Side-chain replacements in a minibinder against a glycosyltransferase

The starting design was an 88-residue minibinder that laid several strands across the strands and helices of a glycosyltransferase from Enterobacteriaceae. All structures and outcomes here were predicted by a model and have not been verified by experiment.

Starting binder: QSEYFRIRYRGDTATAEFRGDKMTVTDVDRDTFFAKADNRSILVFPDDDGKAILIVTDDGKAKKYTGKYTIDDDDDDDSRTLTIVINQ

Target, possibly one domain of the enzyme: MKNIAFIITKSEIGGAQTWVNEIANLMKDDCNVYLITSDDGWLTQSNNFHGVYIIPGVKKYFSVSAYFKLIKFLRDNKITSLVASSANAGIYARLAKLACRFNCVYVSHGWSCLYNGDDLKIFFL

Computed backbone of the complex, before any changes:
């Protein structure tokens, strides 16, 4: 089975989190689906993930500690594909490709505008 | 009835087509990509043996499909066409 991870900055309920949870539900019988986020919340309570990993620093524009924690997780779990569902998560995911071998895509649906997504300048990803 | 997803990559641009509708490829990394239209998005993961997993989200409803890659390279201008035949 392939190991696929979603990285999203916030775990509280929202459009992006609901989409991630729905996809995890669809894929969990075919893939080991992992969640990477900054804190516990609605999404981390889901039963659809094979594993959940909390990296508080991914909510920051840049944290060396968060970067190395992400790299370690990706290597330890042999993640082959990483889907980034928020702007900050996308930055960490792209930087992680410098140290790890995996496929990475950023999903930009405008979900970062639903709440607390007040930096619209980042949304043109 | 077979459905197709097709992406044409040429130079720095990529265009995608699904069910006769053009879609914008917003990100791609090898055989993994994400494409959007007004009411639809498609997320594609590579699987083993030339197969792909597709998540098609139509009007907020996601469905999973499996498909098979066909890849054509055109040596004349470095174009690549990926066609995914979707299993029903």
């Amino acid at each position: 089975m392939k190991n696929i991870a979603f990285i999203i900055t916030k775990s509280e309920i929202g459009g992006a989190q609901t989409w991630v949870n729905e996809i995890a539900n669809l894929m969990k019988d075919d893939c080991n689906v992992y969640l990477i986020t900054s804190d516990d919340g609605w999404l981390t309570q889901s039963n659809n993930f094979h594993g959940v990993y909390i990296i508080p620093g991914v909510k920051k524009y840049f944290s060396v500690s968060a970067y190395f924690k992400l790299i370690k997780f990706l290597r330890d779990n042999k993640i082959t594909s990483l889907v980034a569902s928020s702007a900050n998560a996308g930055i960490y995911a792209r930087l992680a490709k410098l140290a790890c071998r995996f496929n990475c895509v950023y999903v930009s649906h405008g979900w970062s505008c639903l709440y607390n997504g007040d930096d619209l300048k980042i949304f043109f990803l | 009835q077979s459905e197709y997803f097709r992406i044409r990559y040429r130079g720095d641009t990529a265009t995608a087509e699904f069910r006769g509708d053009k879609m914008t490829v917003t990100d791609v990394d090898r055989d993994t990509f994400f494409a959007k239209a007004d009411n639809r998005s498609i997320l594609v993961f590579p699987d083993d043996d030339g197969k792909a997993i597709l998540i098609v989200t139509d009007d907020g409803k996601a469905k999973k499909y499996t498909g098979k890659y066909t890849i054509d390279d055109d040596d004349d201008d470095d174009s690549r066409t990926l066609t995914i035949v979707i299993n029903q």

On binder strand 3, D27 and D29 hydrogen bonded to the target backbone at Y106 and C104, and D29 also paired with target K97. On strand 4, F34 lay against target V107 and K36 reached the backbone of target S108. Binder L43, F45 and I55 covered a hydrophobic patch including target I4, W19, I23 and M27, while binder K64 engaged target L26 and D30. Each step was compared with the parent, meaning the best design so far.

1. The binder took D to Q at position 31, K to R at 36 and 61, and T to R at 66, and scored above the start. Binder T66, on strand 7, had lacked a steady partner, whereas the longer, positive arginine formed a salt bridge with target D30. That may explain the gain, though no replacement was isolated. Binder R36 kept the bond to target S108, Q31 and R61 only grazed the target, and binder D48 lost its salt bridge with target K2. This became the parent.

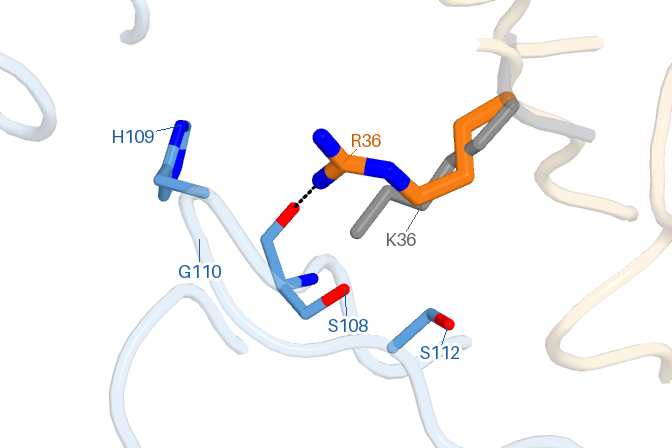
K to R at binder position 36 near target S108 and H109, with the old binder laid onto the new pose (old side chain gray, new orange, target residues blue). In every panel, a dashed line is a polar contact in that particular model; the discussion ignores those that don't recur across predictions.

2. With D to S at position 27, F to K at 45 and R to Y at 61, the design scored far below the parent, and the model could not place it reliably. Binder D27 had paired with target R94 and bonded to the Y106 backbone, while binder F45 had covered target I4, M27, S81 and V83. Removing the carboxylate or pushing a charge into that greasy patch could each have been responsible.

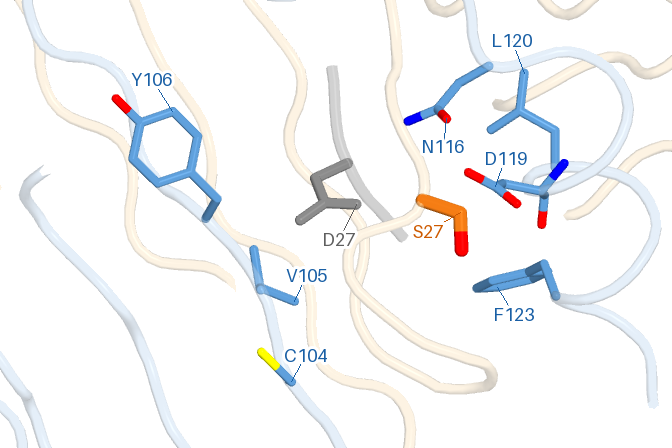
D to S at position 27, laid onto the parent's pose, near target V105 and Y106.

3. Y to T at position 9, Q to I at 31, I to F at 55 and R to W at 80 came out behind in the prediction. Binder F55 kept isoleucine's partners, target I23, L26 and M27, but positions 9 and 80 let go of target L120 and F124. The binder also shifted, pulling its D27 off target V105 and Y106, which plausibly contributed.

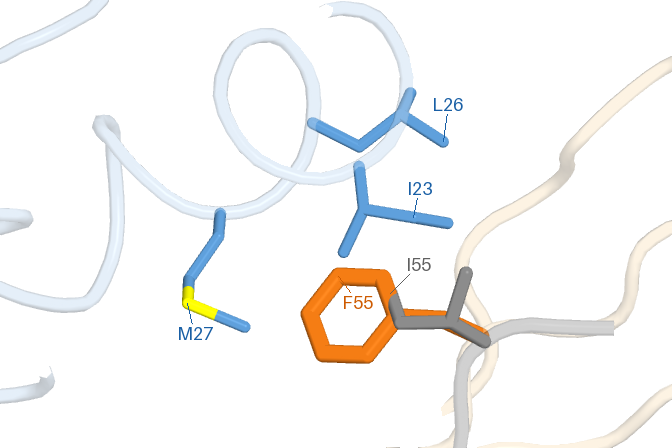
I to F at position 55, among target I23, L26 and M27.

4. Y to R at position 9, Q to D at 31, F to I at 33 and L to I at 82 were predicted to be tolerated, scoring about level with the parent, which was kept. Binder D31 gained a hydrogen bond to target N103, while positions 9 and 82 gave up packing against target L120, F123 and F124. Either that packing mattered little or the gains offset it.

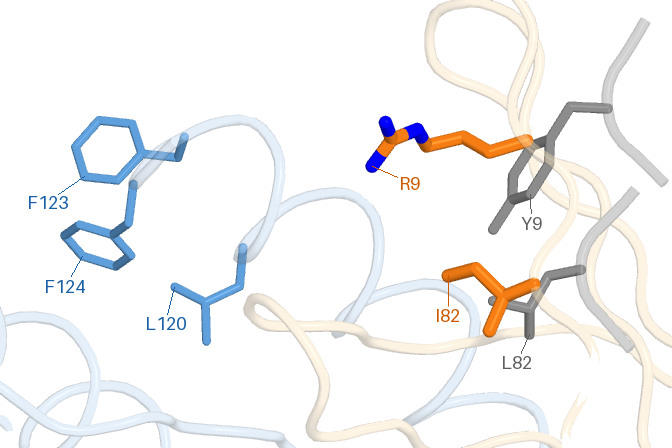
Y to R at position 9 and L to I at 82, with target L120, F123 and F124.

5. The combination of D to L at position 27, R to M at 36 and D to Y at 48 was predicted to be severely damaging. Leucine could not reproduce the polar links to target R94 and Y106, methionine lost the bond to target S108, and the binder moved. New packing between binder Y48 and target K2 was apparently poor compensation.

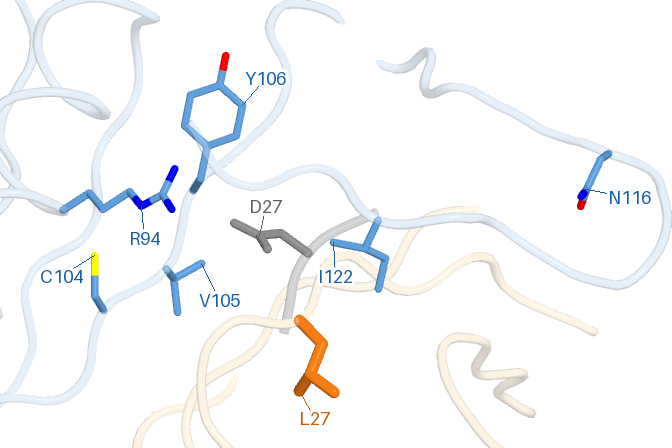
D to L at position 27, with target R94, V105 and Y106.

6. Next came F to I at position 33, F to Y at 34 and I to F at 55, which came out ahead in the prediction. On strand 4, Y34 rested against target V105 as well as V107, while I33 stayed marginal. Binder F55 covered the same helical patch as before, and binder T32 switched its hydrogen bond from target N103 to S81. Fuller aromatic coverage of the hydrophobic surface is a reasonable explanation. All three were carried forward.

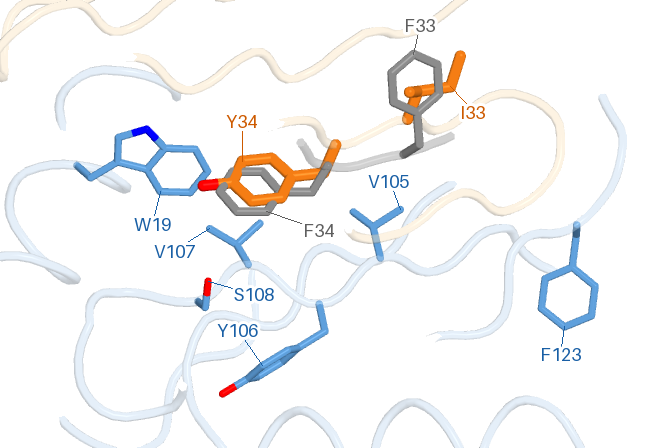
F to Y at position 34 and F to I at 33, near target V105 and V107.

7. A variant with D to V at position 29, L to I at 43 and R to E at 80 scored far below the new parent. No dependable binding arrangement emerged. Valine's side chain cannot make binder D29's salt bridge to target K97 or its hydrogen bond to C104, making it the leading suspect. However, binder L43 and R80 had also made contacts, with target W19 and F124.

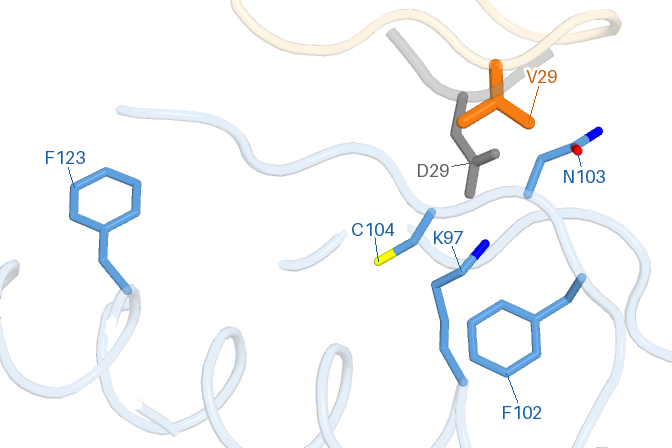
D to V at position 29, with target K97, N103 and C104.

8. D to E at position 27, A to Y at 62, R to Y at 80 and L to W at 82 left the design behind in the prediction. Binder E27 kept the charge but lost the links to target R94 and Y106 as the binder shifted, suggesting that length matters here too. Binder Y62 gained packing against target W19 and E22, while position 80 lost target F124.

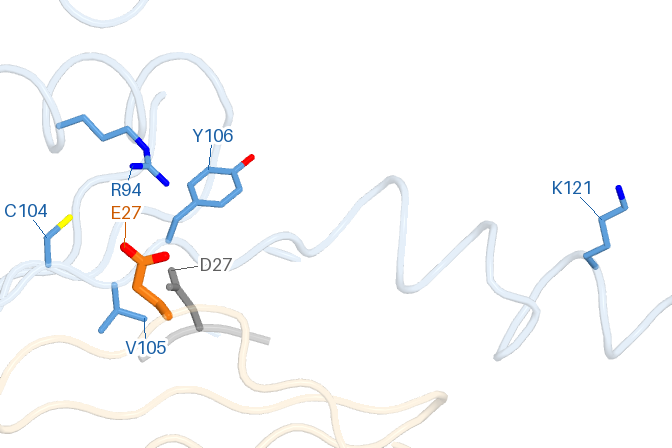
D to E at position 27, with target R94, C104 and Y106.

9. This step made V to F at position 28, D to E at 29 and F to Y at 55, and scored below the parent. Binder E29 preserved the salt bridge and backbone bond but stopped packing against target C104, and F28 lost valine's contact with target I122. Binder Y55 kept its neighbours. The bulkier strand 3 may have fitted less closely, since binder Y34 also came off target V105.

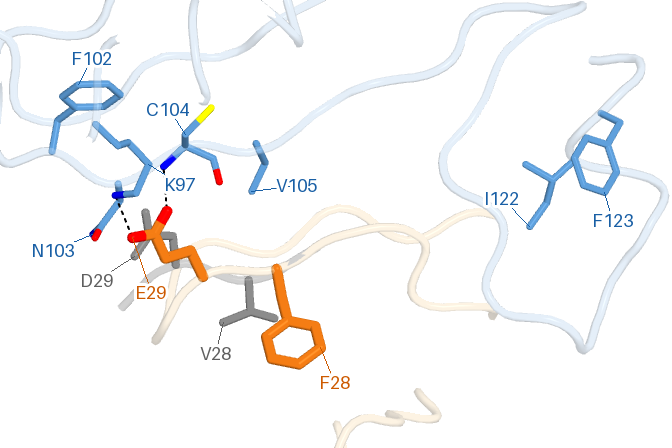
D to E at position 29 and V to F at 28, with target K97, C104 and I122.

10. Together, D to N at position 29, L to D at 43 and R to I at 80 were predicted to be very damaging, and the binder's placement became uncertain. Asparagine has aspartate's shape but no charge to offer target K97, and binder D43 put a charge where leucine had lain against target W19. Either could account for the drop.

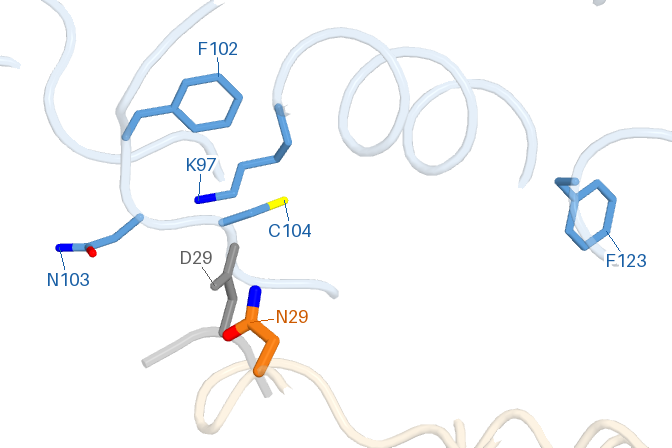
D to N at position 29, with target K97, N103 and C104.

11. Q to S at position 1, I to L at 53 and A to T at 62 were predicted to be advantageous. On strand 7, A62 had only brushed the target helix. Threonine, with both a hydroxyl and a methyl group, hydrogen bonded to target E22 and packed against E22 and L26, making it the likeliest contributor. Binder L53 still lay against target D30, and S1 had no steady partner. Binder loop residues R30 and Q31 also gained hydrogen bonds. This became the parent.

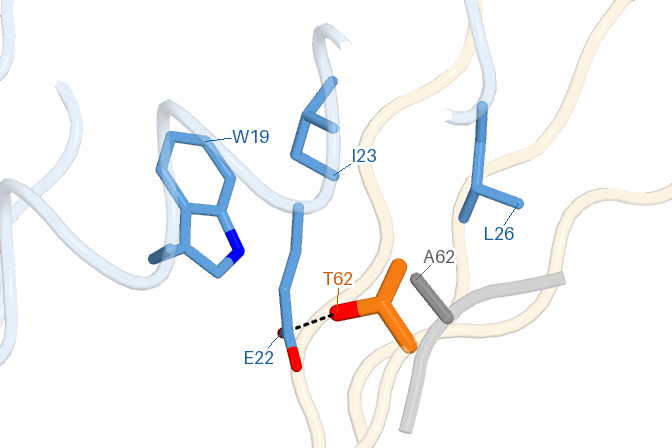
A to T at position 62, beside target W19, E22, I23 and L26.

12. After D to S at position 27, R to L at 30, D to E at 47 and F to S at 55, the design came out far behind in the prediction, with no trustworthy placement. It gave up binder D27's carboxylate, the arginine that had bonded to target F102 and N103, and the ring covering target I23, L26 and M27. Their separate costs could not be told apart.

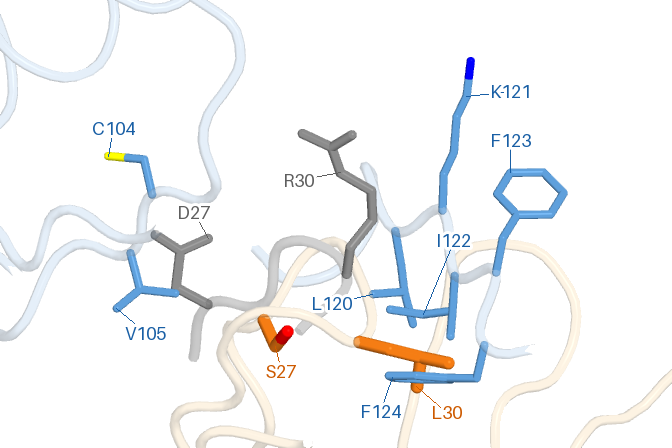
D to S at position 27 and R to L at 30, laid onto the parent's pose, near target C104 and V105.

13. The set of D to N at position 29, R to H at 36, F to W at 55 and K to R at 64 scored far below the parent. The model found no convincing way to seat it. These replacements look conservative, but each altered a residue in steady contact with the target. As in step 10, losing the charge opposite target K97 may have mattered.

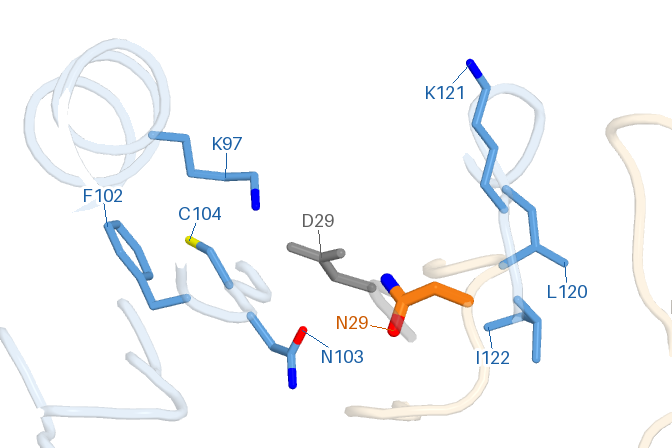
D to N at position 29, laid onto the parent's pose, near target K97 and C104.

14. T to M at position 24, K to F at 64 and D to L at 73 were predicted to be strongly damaging. Binder F64 still lay against target L26, but without lysine's amino group it lost both the bond to that residue's backbone and the salt bridge to target D30. The binder shifted, and new packing of its M24 against target I122 apparently could not make up the difference.

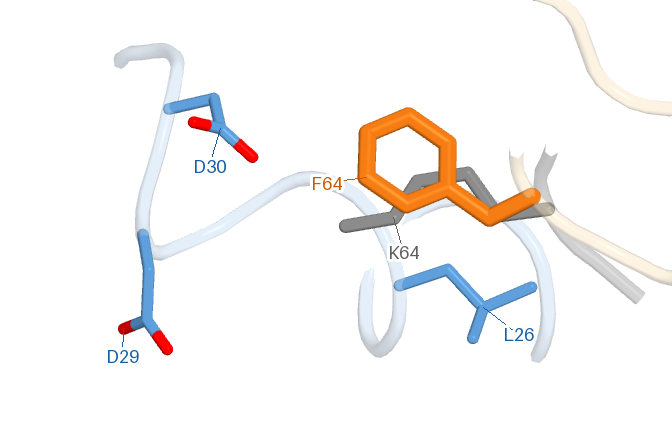
K to F at position 64, with target L26, D29 and D30.

15. With R to A at position 30, Q to K at 31 and F to S at 45, the variant scored below the parent. Alanine removed a positive charge close to target K97 and R101, but the binder loop lost its hydrogen bonds to target F102, N103 and K2. On strand 5, the small S45 hardly reached target I4 and M27, probably leaving that patch poorly covered.

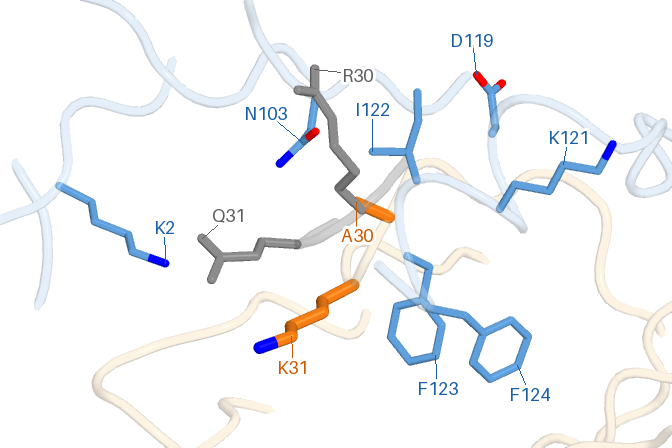
R to A at position 30 and Q to K at 31, with target K2, N103 and F123.

16. R to I at position 36, G to M at 60 and K to I at 63 came out far behind in the prediction, leaving the complex ill defined. Isoleucine cannot supply arginine's side-chain bond to target S108. Binder G60 and K63 had only skimmed the target, although replacing a loop glycine might have strained the binder's own fold.

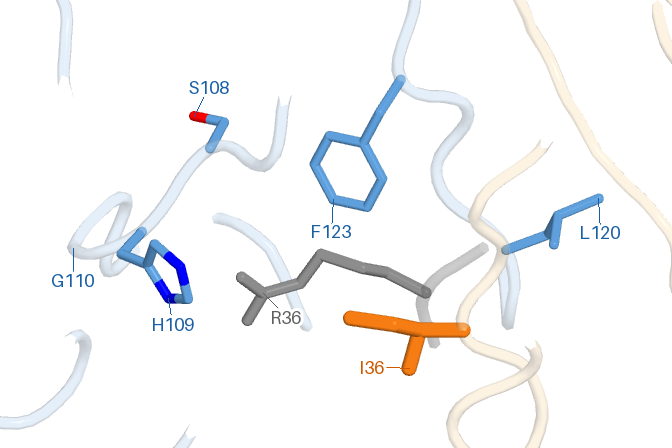
R to I at position 36, with target S108, H109 and G110.

17. A design carrying D to F at position 12, T to V at 24, D to K at 47 and L to A at 82 scored far below the parent. None of these positions had more than a glancing contact before or after. Binder R30 lost its bonds to target F102 and N103, but the contacts do not clearly explain so large a drop.

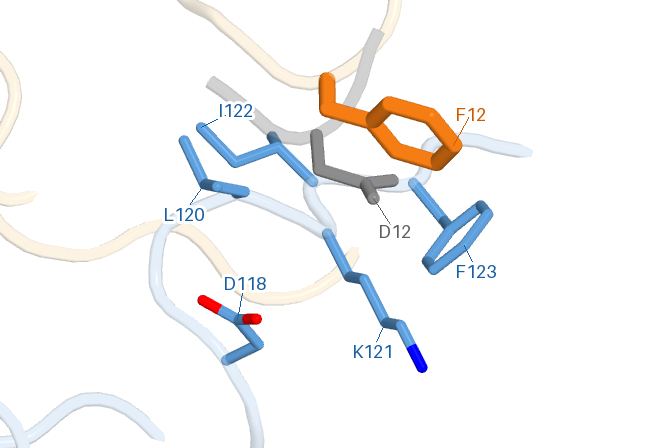
D to F at position 12, with target D118, L120 and I122.

The best design came from step 11 and held the replacements of steps 1, 6 and 11. It scored far above the start, with a confidently predicted interface.

Final binder: SSEYFRIRYRGDTATAEFRGDKMTVTDVDRQTIYARADNRSILVFPDDDGKALLFVTDDGRTKKYRGKYTIDDDDDDDSRTLTIVINQ

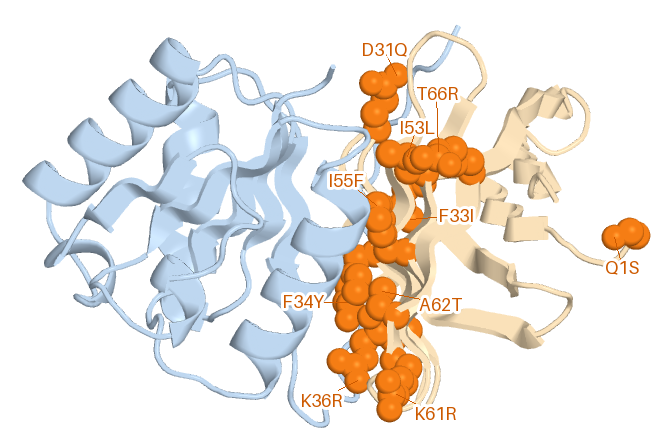
The final complex, with the target pale blue, the binder pale orange and side chains that differ from the start as orange spheres.

Against this target, the predictions favored aspartates at binder positions 27 and 29, pairing with target R94 and K97 while bonding to the nearby backbone. They also favored arginine at 36 to reach target S108, and lysine at 64 with arginine at 66 opposite target D30. The hydrophobic surface was best covered by binder Y34 over target V105 and V107, L43 against target W19, and phenylalanines at 45 and 55 around target M27, with threonine at 62 meeting target E22.

Because replacements always came in groups, these preferences are inferences. The predictions argued against neutralizing or lengthening either aspartate, putting hydrophobic side chains at 36 or 64, and placing charged or small polar residues on the patch covered by 43, 45 and 55.